Side-chain swaps in a minibinder against a Bradyrhizobium response regulator

The target is a response regulator from Bradyrhizobium, modelled with this sequence: MNKLQLKVLIVEDEFFIALDAEEQVKSLGHTVVGTAVSAEQAIQLAGQERPDVVLMDIRLAGPTDGITAALEIRSRYGVEAIFVTANTDPSTLARAQSIDPVGVLQKPLTKDRLATQLARFAKKQ

The starting minibinder has this sequence: SEKEELKEKKKLAKFKKGQIKRIDKFLKELEKKNEELEKYLEGLEIDDEESKEEYKEFKREEQQYKNKKELGQNMKKEYKELIKELQ

Here is the predicted structure of the unmutated complex.
Amino acid sequence: MNKLQLKVLIVEDEFFIALDAEEQVKSLGHTVVGTAVSAEQAIQLAGQERPDVVLMDIRLAGPTDGITAALEIRSRYGVEAIFVTANTDPSTLARAQSIDPVGVLQKPLTKDRLATQLARFAKKQ
Amino acid sequence: SEKEELKEKKKLAKFKKGQIKRIDKFLKELEKKNEELEKYLEGLEIDDEESKEEYKEFKREEQQYKNKKELGQNMKKEYKELIKELQ
């Protein structure tokens, strides 16, 4: 059975971008279980809150990027990620796709594209 | 190097402290706007469909304010935790 309401963890280190992402997720009928500002916090919150999916900025402050964080979250908790990125040179896109994420979305995040990705993920559950 | 790593940690901590201040300023300005709206509604007579719609819009704006306040407070908490970890 597909899941109609998802628990989403947002990983974004800029407040106003995170605010927009939260509002879009909520407007689509889903729950935001937290917003992390670093790879380390994302891994911690994924374990604590057990989201259905992570909305993951590829570029994060600190030494660990979002692709590495997504691999760790999958390894530890079995939770998959939708990547969000502002700029996508071919090598970065290839790295992100190589781990077979739920999807990759370009910034700025739009409600229609987010809805499509979350609905697709929910049907596979 | 250890010296370069320490400089990067201090730079990041200072940047996140600045983001906390920006969130505080944003939330204070948002609170002022919500208070102004509440004053307007104190004088509003709810006696037709137009005024009923204004009241509903105010309640939606109030909920948006509560949501933004919660996010700002939660992210400030996480920034403070990150700053502690950088020490």

Every structure and binding outcome described here is a computed prediction rather than a measurement.

The first mutant swaps L to Y at position 71, in the binder's second helix, and predicted binding suffers. In the starting design, L71 lies against the target's F15, L19 and E22, a largely nonpolar patch of helix. The tyrosine version cannot be placed reliably on the target, so its contacts are unknown, but a rigid ring tipped with a hydroxyl may fit the patch less well than leucine. The starting sequence remains the working design.

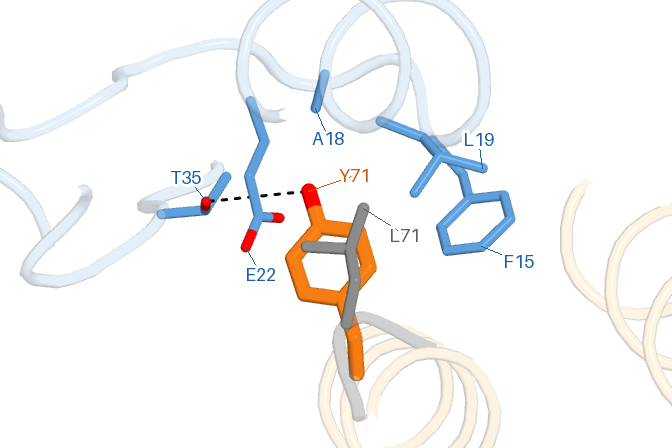
L to Y at position 71, with the old side chain in gray, the new one in orange, and target residues F15, A18, L19, E22 and T35 in blue. The close-ups each come from a single predicted structure, whose polar contacts are dashed; the text counts only contacts that most of the models share.

Swapping E to Q at position 78, also in the second helix, brings a large predicted gain in complex formation. The glutamate only rests against the target's Q41. Glutamine keeps that contact, packs against target A36 and V37, and hydrogen bonds to the backbone of T35 and V37. The two side chains are nearly the same size, but an amide can donate hydrogen bonds as well as accept them, which probably lets it pair with this exposed loop. This mutant becomes the working design.

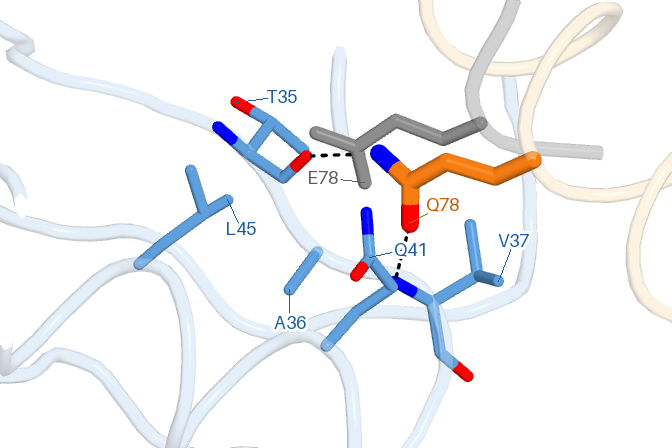
E to Q at position 78, with target residues T35, A36, V37, Q41 and L45.

There is reason to expect that M to K at position 75 makes binding much weaker. In the working design, this second-helix methionine sits among the target's D13, F15, A18 and V37. With lysine, no dependable arrangement of the complex emerges. Both side chains are long and flexible, so the likely difficulty is burying a charge among mostly nonpolar neighbours.

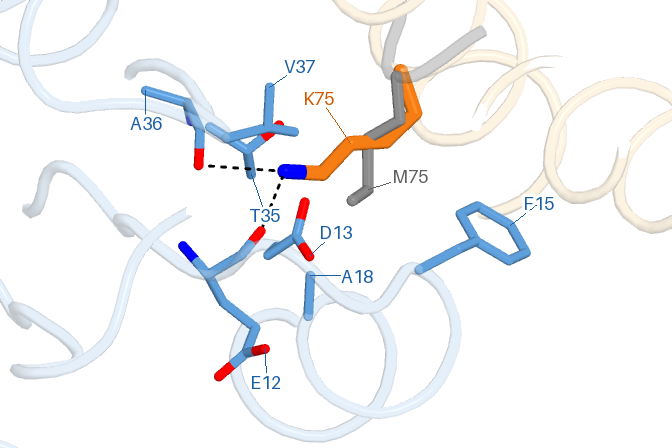
M to K at position 75, with target residues E12, D13, F15, A18, T35, A36 and V37.

When F to K at position 26, in the first helix, is combined with L to T at position 71, predicted binding suffers badly. F26 covers the target's F15, F16 and L19, whereas lysine reaches only the two phenylalanines. The binder docks differently, and T71 meets only target F16, where leucine touched F15, A18, L19, E22 and T35. Both swaps remove nonpolar surface, and their effects cannot be separated here.

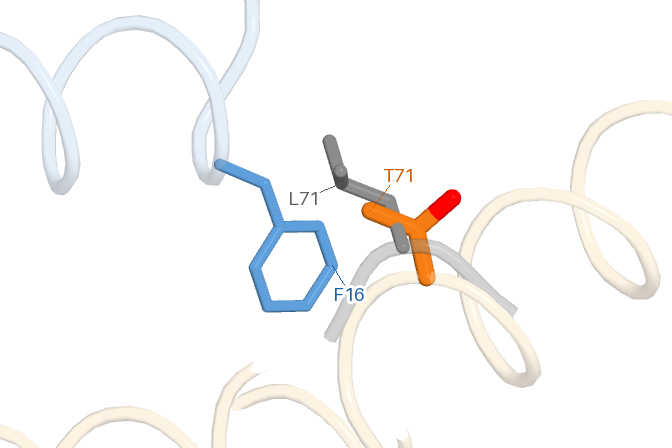
L to T at position 71, with target residue F16 and the old binder overlaid on the new pose.

The next mutant pairs G to V at position 72 with Q to M at position 78, and the computed consequence is a large loss. Methionine still touches the target's V37 and Q41, and its backbone hydrogen bonds to Q41, but the amide's bonds to the target loop are gone. Valine presses on target F15, which glycine only grazed, while binder L71 loses target F15 and T35. Either swap could be responsible, and new contacts from the binder's L12 and F15 do not compensate.

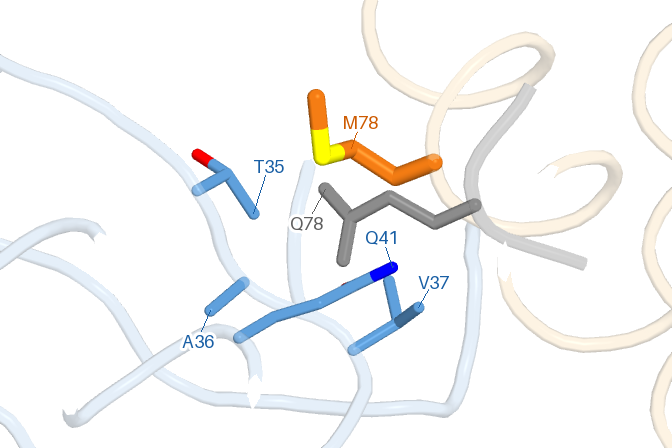
Q to M at position 78, with target residues T35, A36, V37 and Q41.

Together, I to A at position 23 and F to A at position 26 are expected to make binding much weaker. Both first-helix alanines still touch the target's F15, and A23 also reaches F16, but position 26 gives up target F16 and L19. The binder shifts, drawing its L71 away from target L19 and E22 and its M75 away from A18. Removing bulk from one helix seems to unsettle the other.

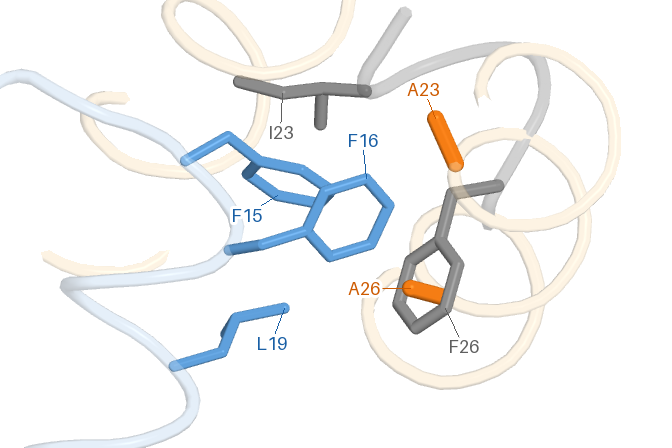
F to A at position 26 and I to A at position 23, with target residues F15, F16 and L19.

With Q to L at position 19 alongside F to A at position 26, modelled binding suffers severely. The binder's Q19, in the first helix, brushes the target's D13 and E14, and leucine brushes only D13. A26 keeps target F15 and F16 but falls short of the target's L19. Lost packing may contribute, as may a nonpolar side chain beside an acidic loop.

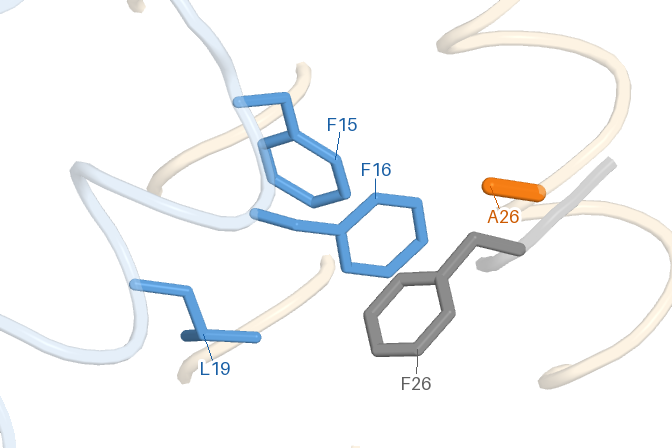
F to A at position 26, with target residues F15, F16 and L19.

For L to N at position 71, the predicted consequence for complex formation is a large loss. Leucine fits against the target's F15, A18, L19, E22 and T35, while asparagine loses A18 and only skims the rest. Taken with the tyrosine and threonine mutants, this suggests that the site favors a medium-sized, wholly nonpolar side chain.

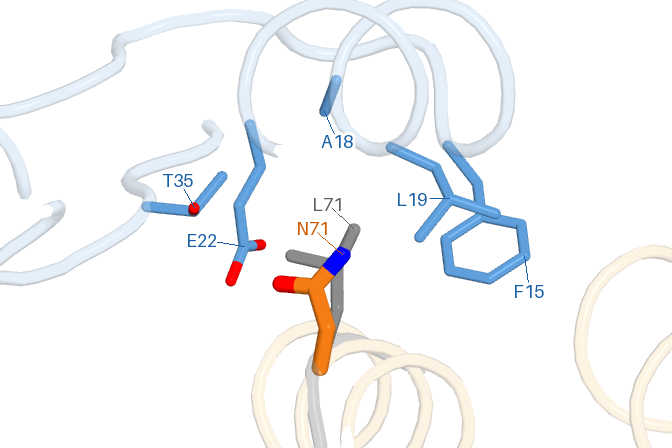
L to N at position 71, with target residues F15, A18, L19, E22 and T35.

There is reason to expect that G to M at position 72, with E to N at position 81, makes binding far weaker. On the second helix, position 81 loses a faint contact with the target's Q41. M72 settles against target F15, as does binder R22, while L71 loses that ring, just as it did with valine at 72. A side chain here may crowd out a useful neighbour, although the paired swaps leave the cause open.

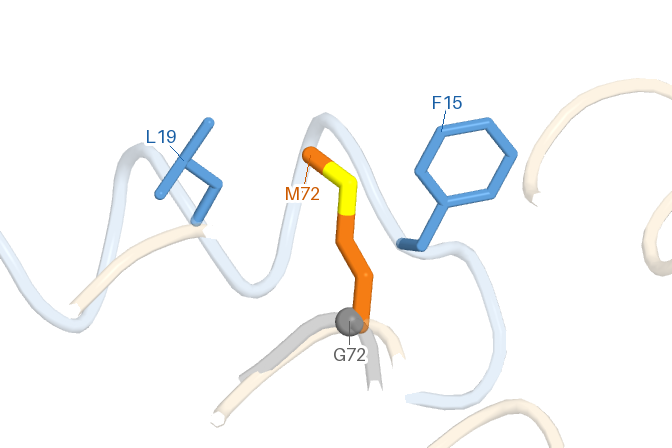
G to M at position 72, with target residues F15 and L19.

As for F to A at position 26 on its own, predicted binding suffers. Alanine stays in touch with the target's F15 and F16 but loses L19, so the large ring is probably needed to span the patch. The loss is milder than in either double mutant containing this swap, which suggests that the swaps at positions 19 and 23 carry costs of their own.

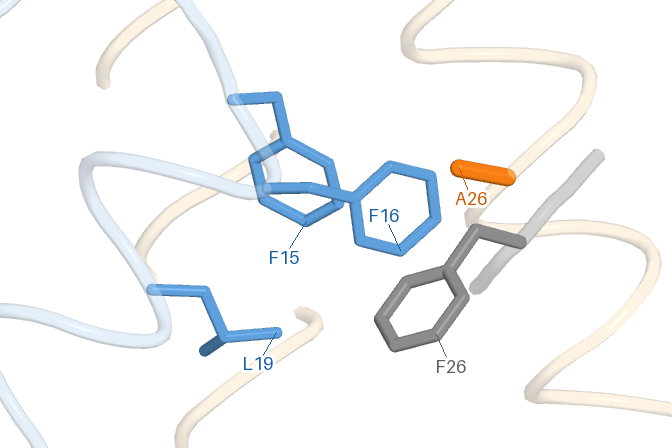
F to A at position 26, shown beside target residues F15, F16 and L19.

Combining Y to K at position 40 with M to Q at position 75 gives a large computed loss in complex formation. Position 40, in the first helix, makes no lasting target contact in either form. Q75 keeps the target's F15 and V37 and hydrogen bonds to the backbone of E12, but lacks methionine's contacts with D13 and A18. New hydrogen bonds, including one from binder N74 to target T35, apparently cannot replace nonpolar packing, though an indirect effect of K40 is possible.

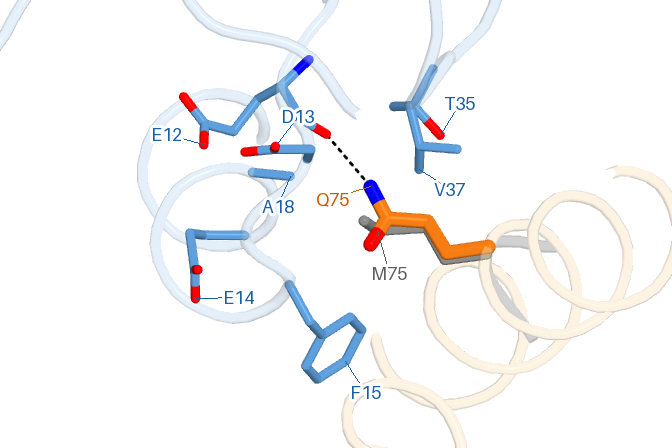
M to Q at position 75, with target residues E12, D13, E14, F15, A18, T35 and V37.

A mutant with E to R at position 38 and M to G at position 75 is expected to bind much more weakly. E38, in the first helix, has no stable contact with the target, and the mutant complex is too uncertain to interpret. Glycine is the likelier cause, since it removes the side chain lying among target D13, F15, A18 and V37 and also tends to destabilize helices.

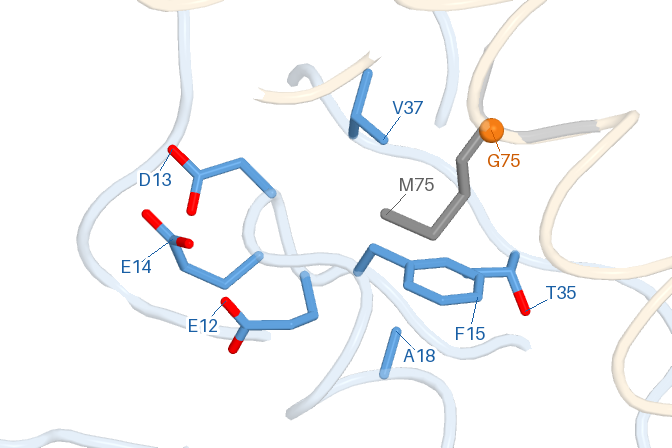
M to G at position 75, with target residues E12, D13, E14, F15, A18, T35 and V37.

With K to Y at position 16 and R to E at position 22, both in the first helix, predicted binding improves greatly. The direct contacts explain little. Position 16 trades a light touch on the target's D13 and A61 for one on G62, and the new glutamate only grazes target F16, where arginine packed. Nearby, however, binder L12 now meets target A61 and G62, and the binder's F15 meets target D13, while Q78 loses target A36. The first helix may sit better, but neither swap can be credited alone. Both join Q78 in the working design.

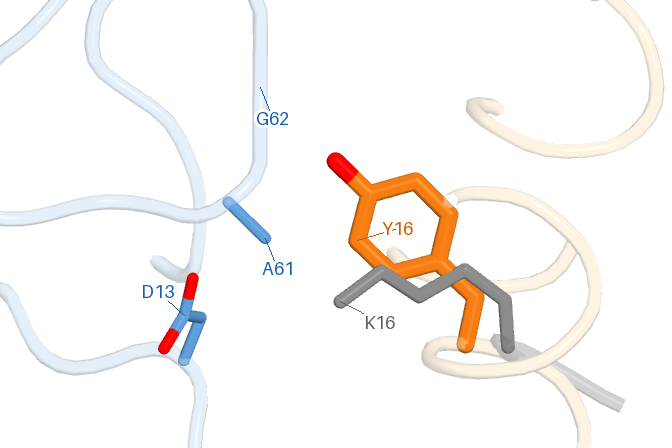
K to Y at position 16, with target residues D13, A61 and G62.

For I to V at position 23 with F to G at position 26, the modelled consequence is a large loss. Valine preserves the contact with the target's F15, but glycine hardly reaches F15 and F16 and loses L19. Also gone are the hydrogen bond from binder Q19 to the backbone of target F15 and the salt bridge from binder K68 to target E23. The result agrees with the earlier removals of the ring, although valine may share the cost.

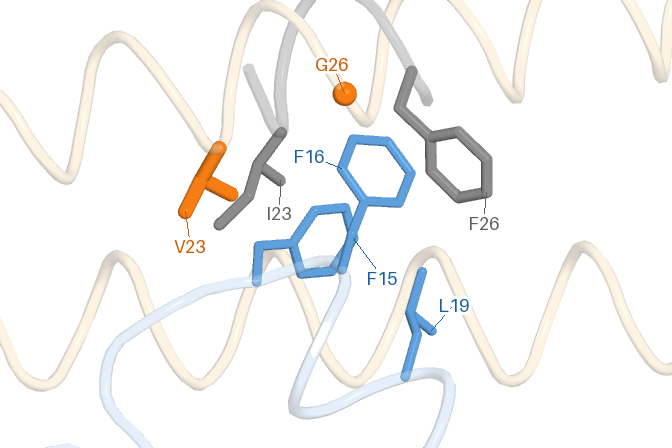
F to G at position 26 and I to V at position 23, with target residues F15, F16 and L19.

There is reason to expect that G to R at position 72 makes binding weaker. Unlike glycine, arginine lies firmly against the target's F15 and forms a salt bridge with the target's E22. Yet binder F26 loses target F16, binder K68 loses target L19, and binder L12 loses target G62. As the valine and methionine mutants also suggest, bulk here seems to disturb more packing than it adds.

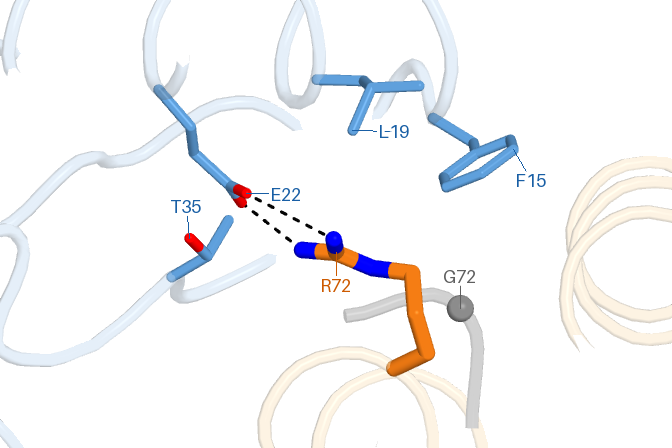
G to R at position 72, with target residues F15, L19, E22 and T35.

When G to K at position 18 accompanies N to Q at position 34, predicted binding is essentially unaffected. Neither first-helix position holds a consistent contact with the target before or after, which probably explains the tolerance. The swaps are not carried forward.

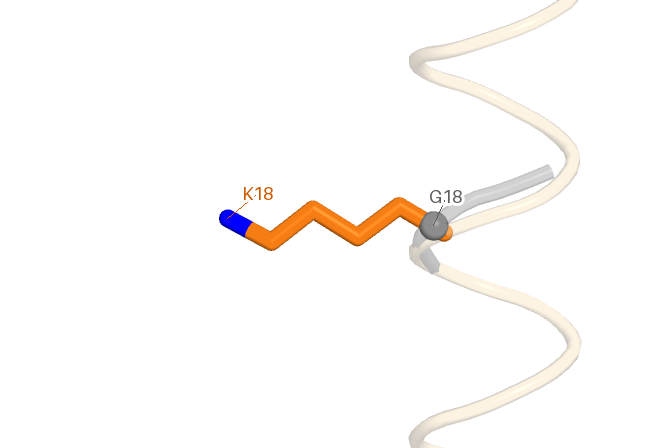
G to K at position 18, with no target residue near enough to draw.

Swapping L to W at position 12 and E to M at position 22 makes no appreciable difference to predicted complex formation. Tryptophan keeps leucine's contacts with the target's A61 and G62 and adds P63. Methionine lies against target F16, which glutamate only skimmed, and binder Y16 gains a hydrogen bond to the backbone of target A61. The contacts do not explain why these additions bring no benefit, and the working design stays as it is.

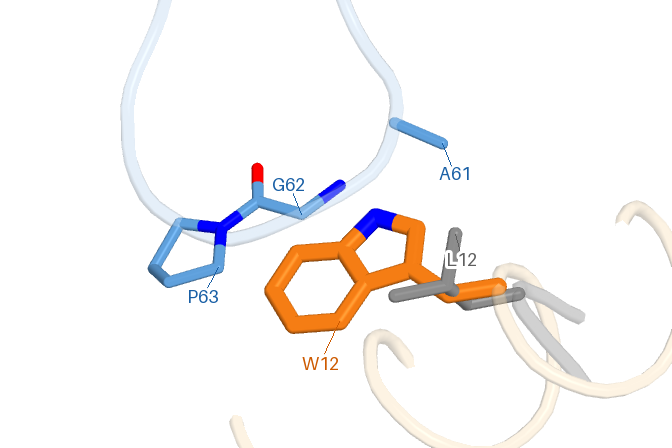
L to W at position 12, with target residues A61, G62 and P63.

The best design of the series carries K to Y at position 16, R to E at position 22 and E to Q at position 78. Its interface is modelled with confidence, and it is predicted to bind far better than the start. Its sequence is: SEKEELKEKKKLAKFYKGQIKEIDKFLKELEKKNEELEKYLEGLEIDDEESKEEYKEFKREEQQYKNKKELGQNMKKQYKELIKELQ

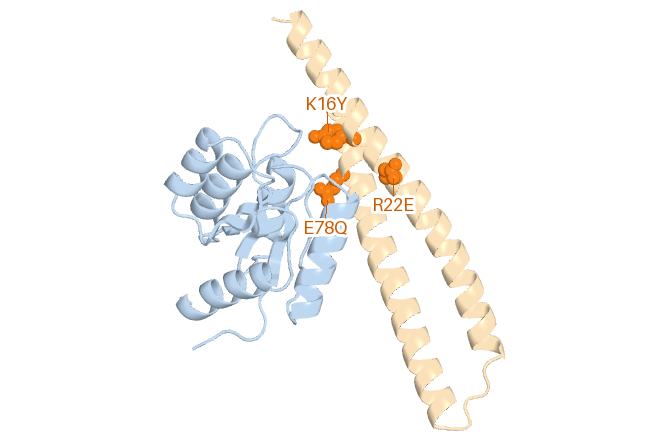
The whole final complex, with the target in pale blue, the binder in pale orange, and side chains that differ from the start as orange spheres.

The predictions favor a binder that surrounds the target's F15 and its neighbours with nonpolar side chains: isoleucine at 23, a large aromatic ring at 26 reaching target F16 and L19, leucine at 71, and methionine at 75 extending to target A18 and V37. Glycine at 72 appears to leave room for this packing. At 78 they favor glutamine, whose amide bonds to the backbone of target T35 and V37.

Around this core, the binder's Q19 and Y79 hydrogen bond to the target backbone, its K68 pairs with target E23, and its L12 and F15 rest on the loop at target A61. Tyrosine at 16 and glutamate at 22 are favored as a pair, although their separate roles are unresolved. The predictions argue against small or polar residues at 26, 71 and 75, tyrosine at 71, added bulk at 72 and glutamate at 78.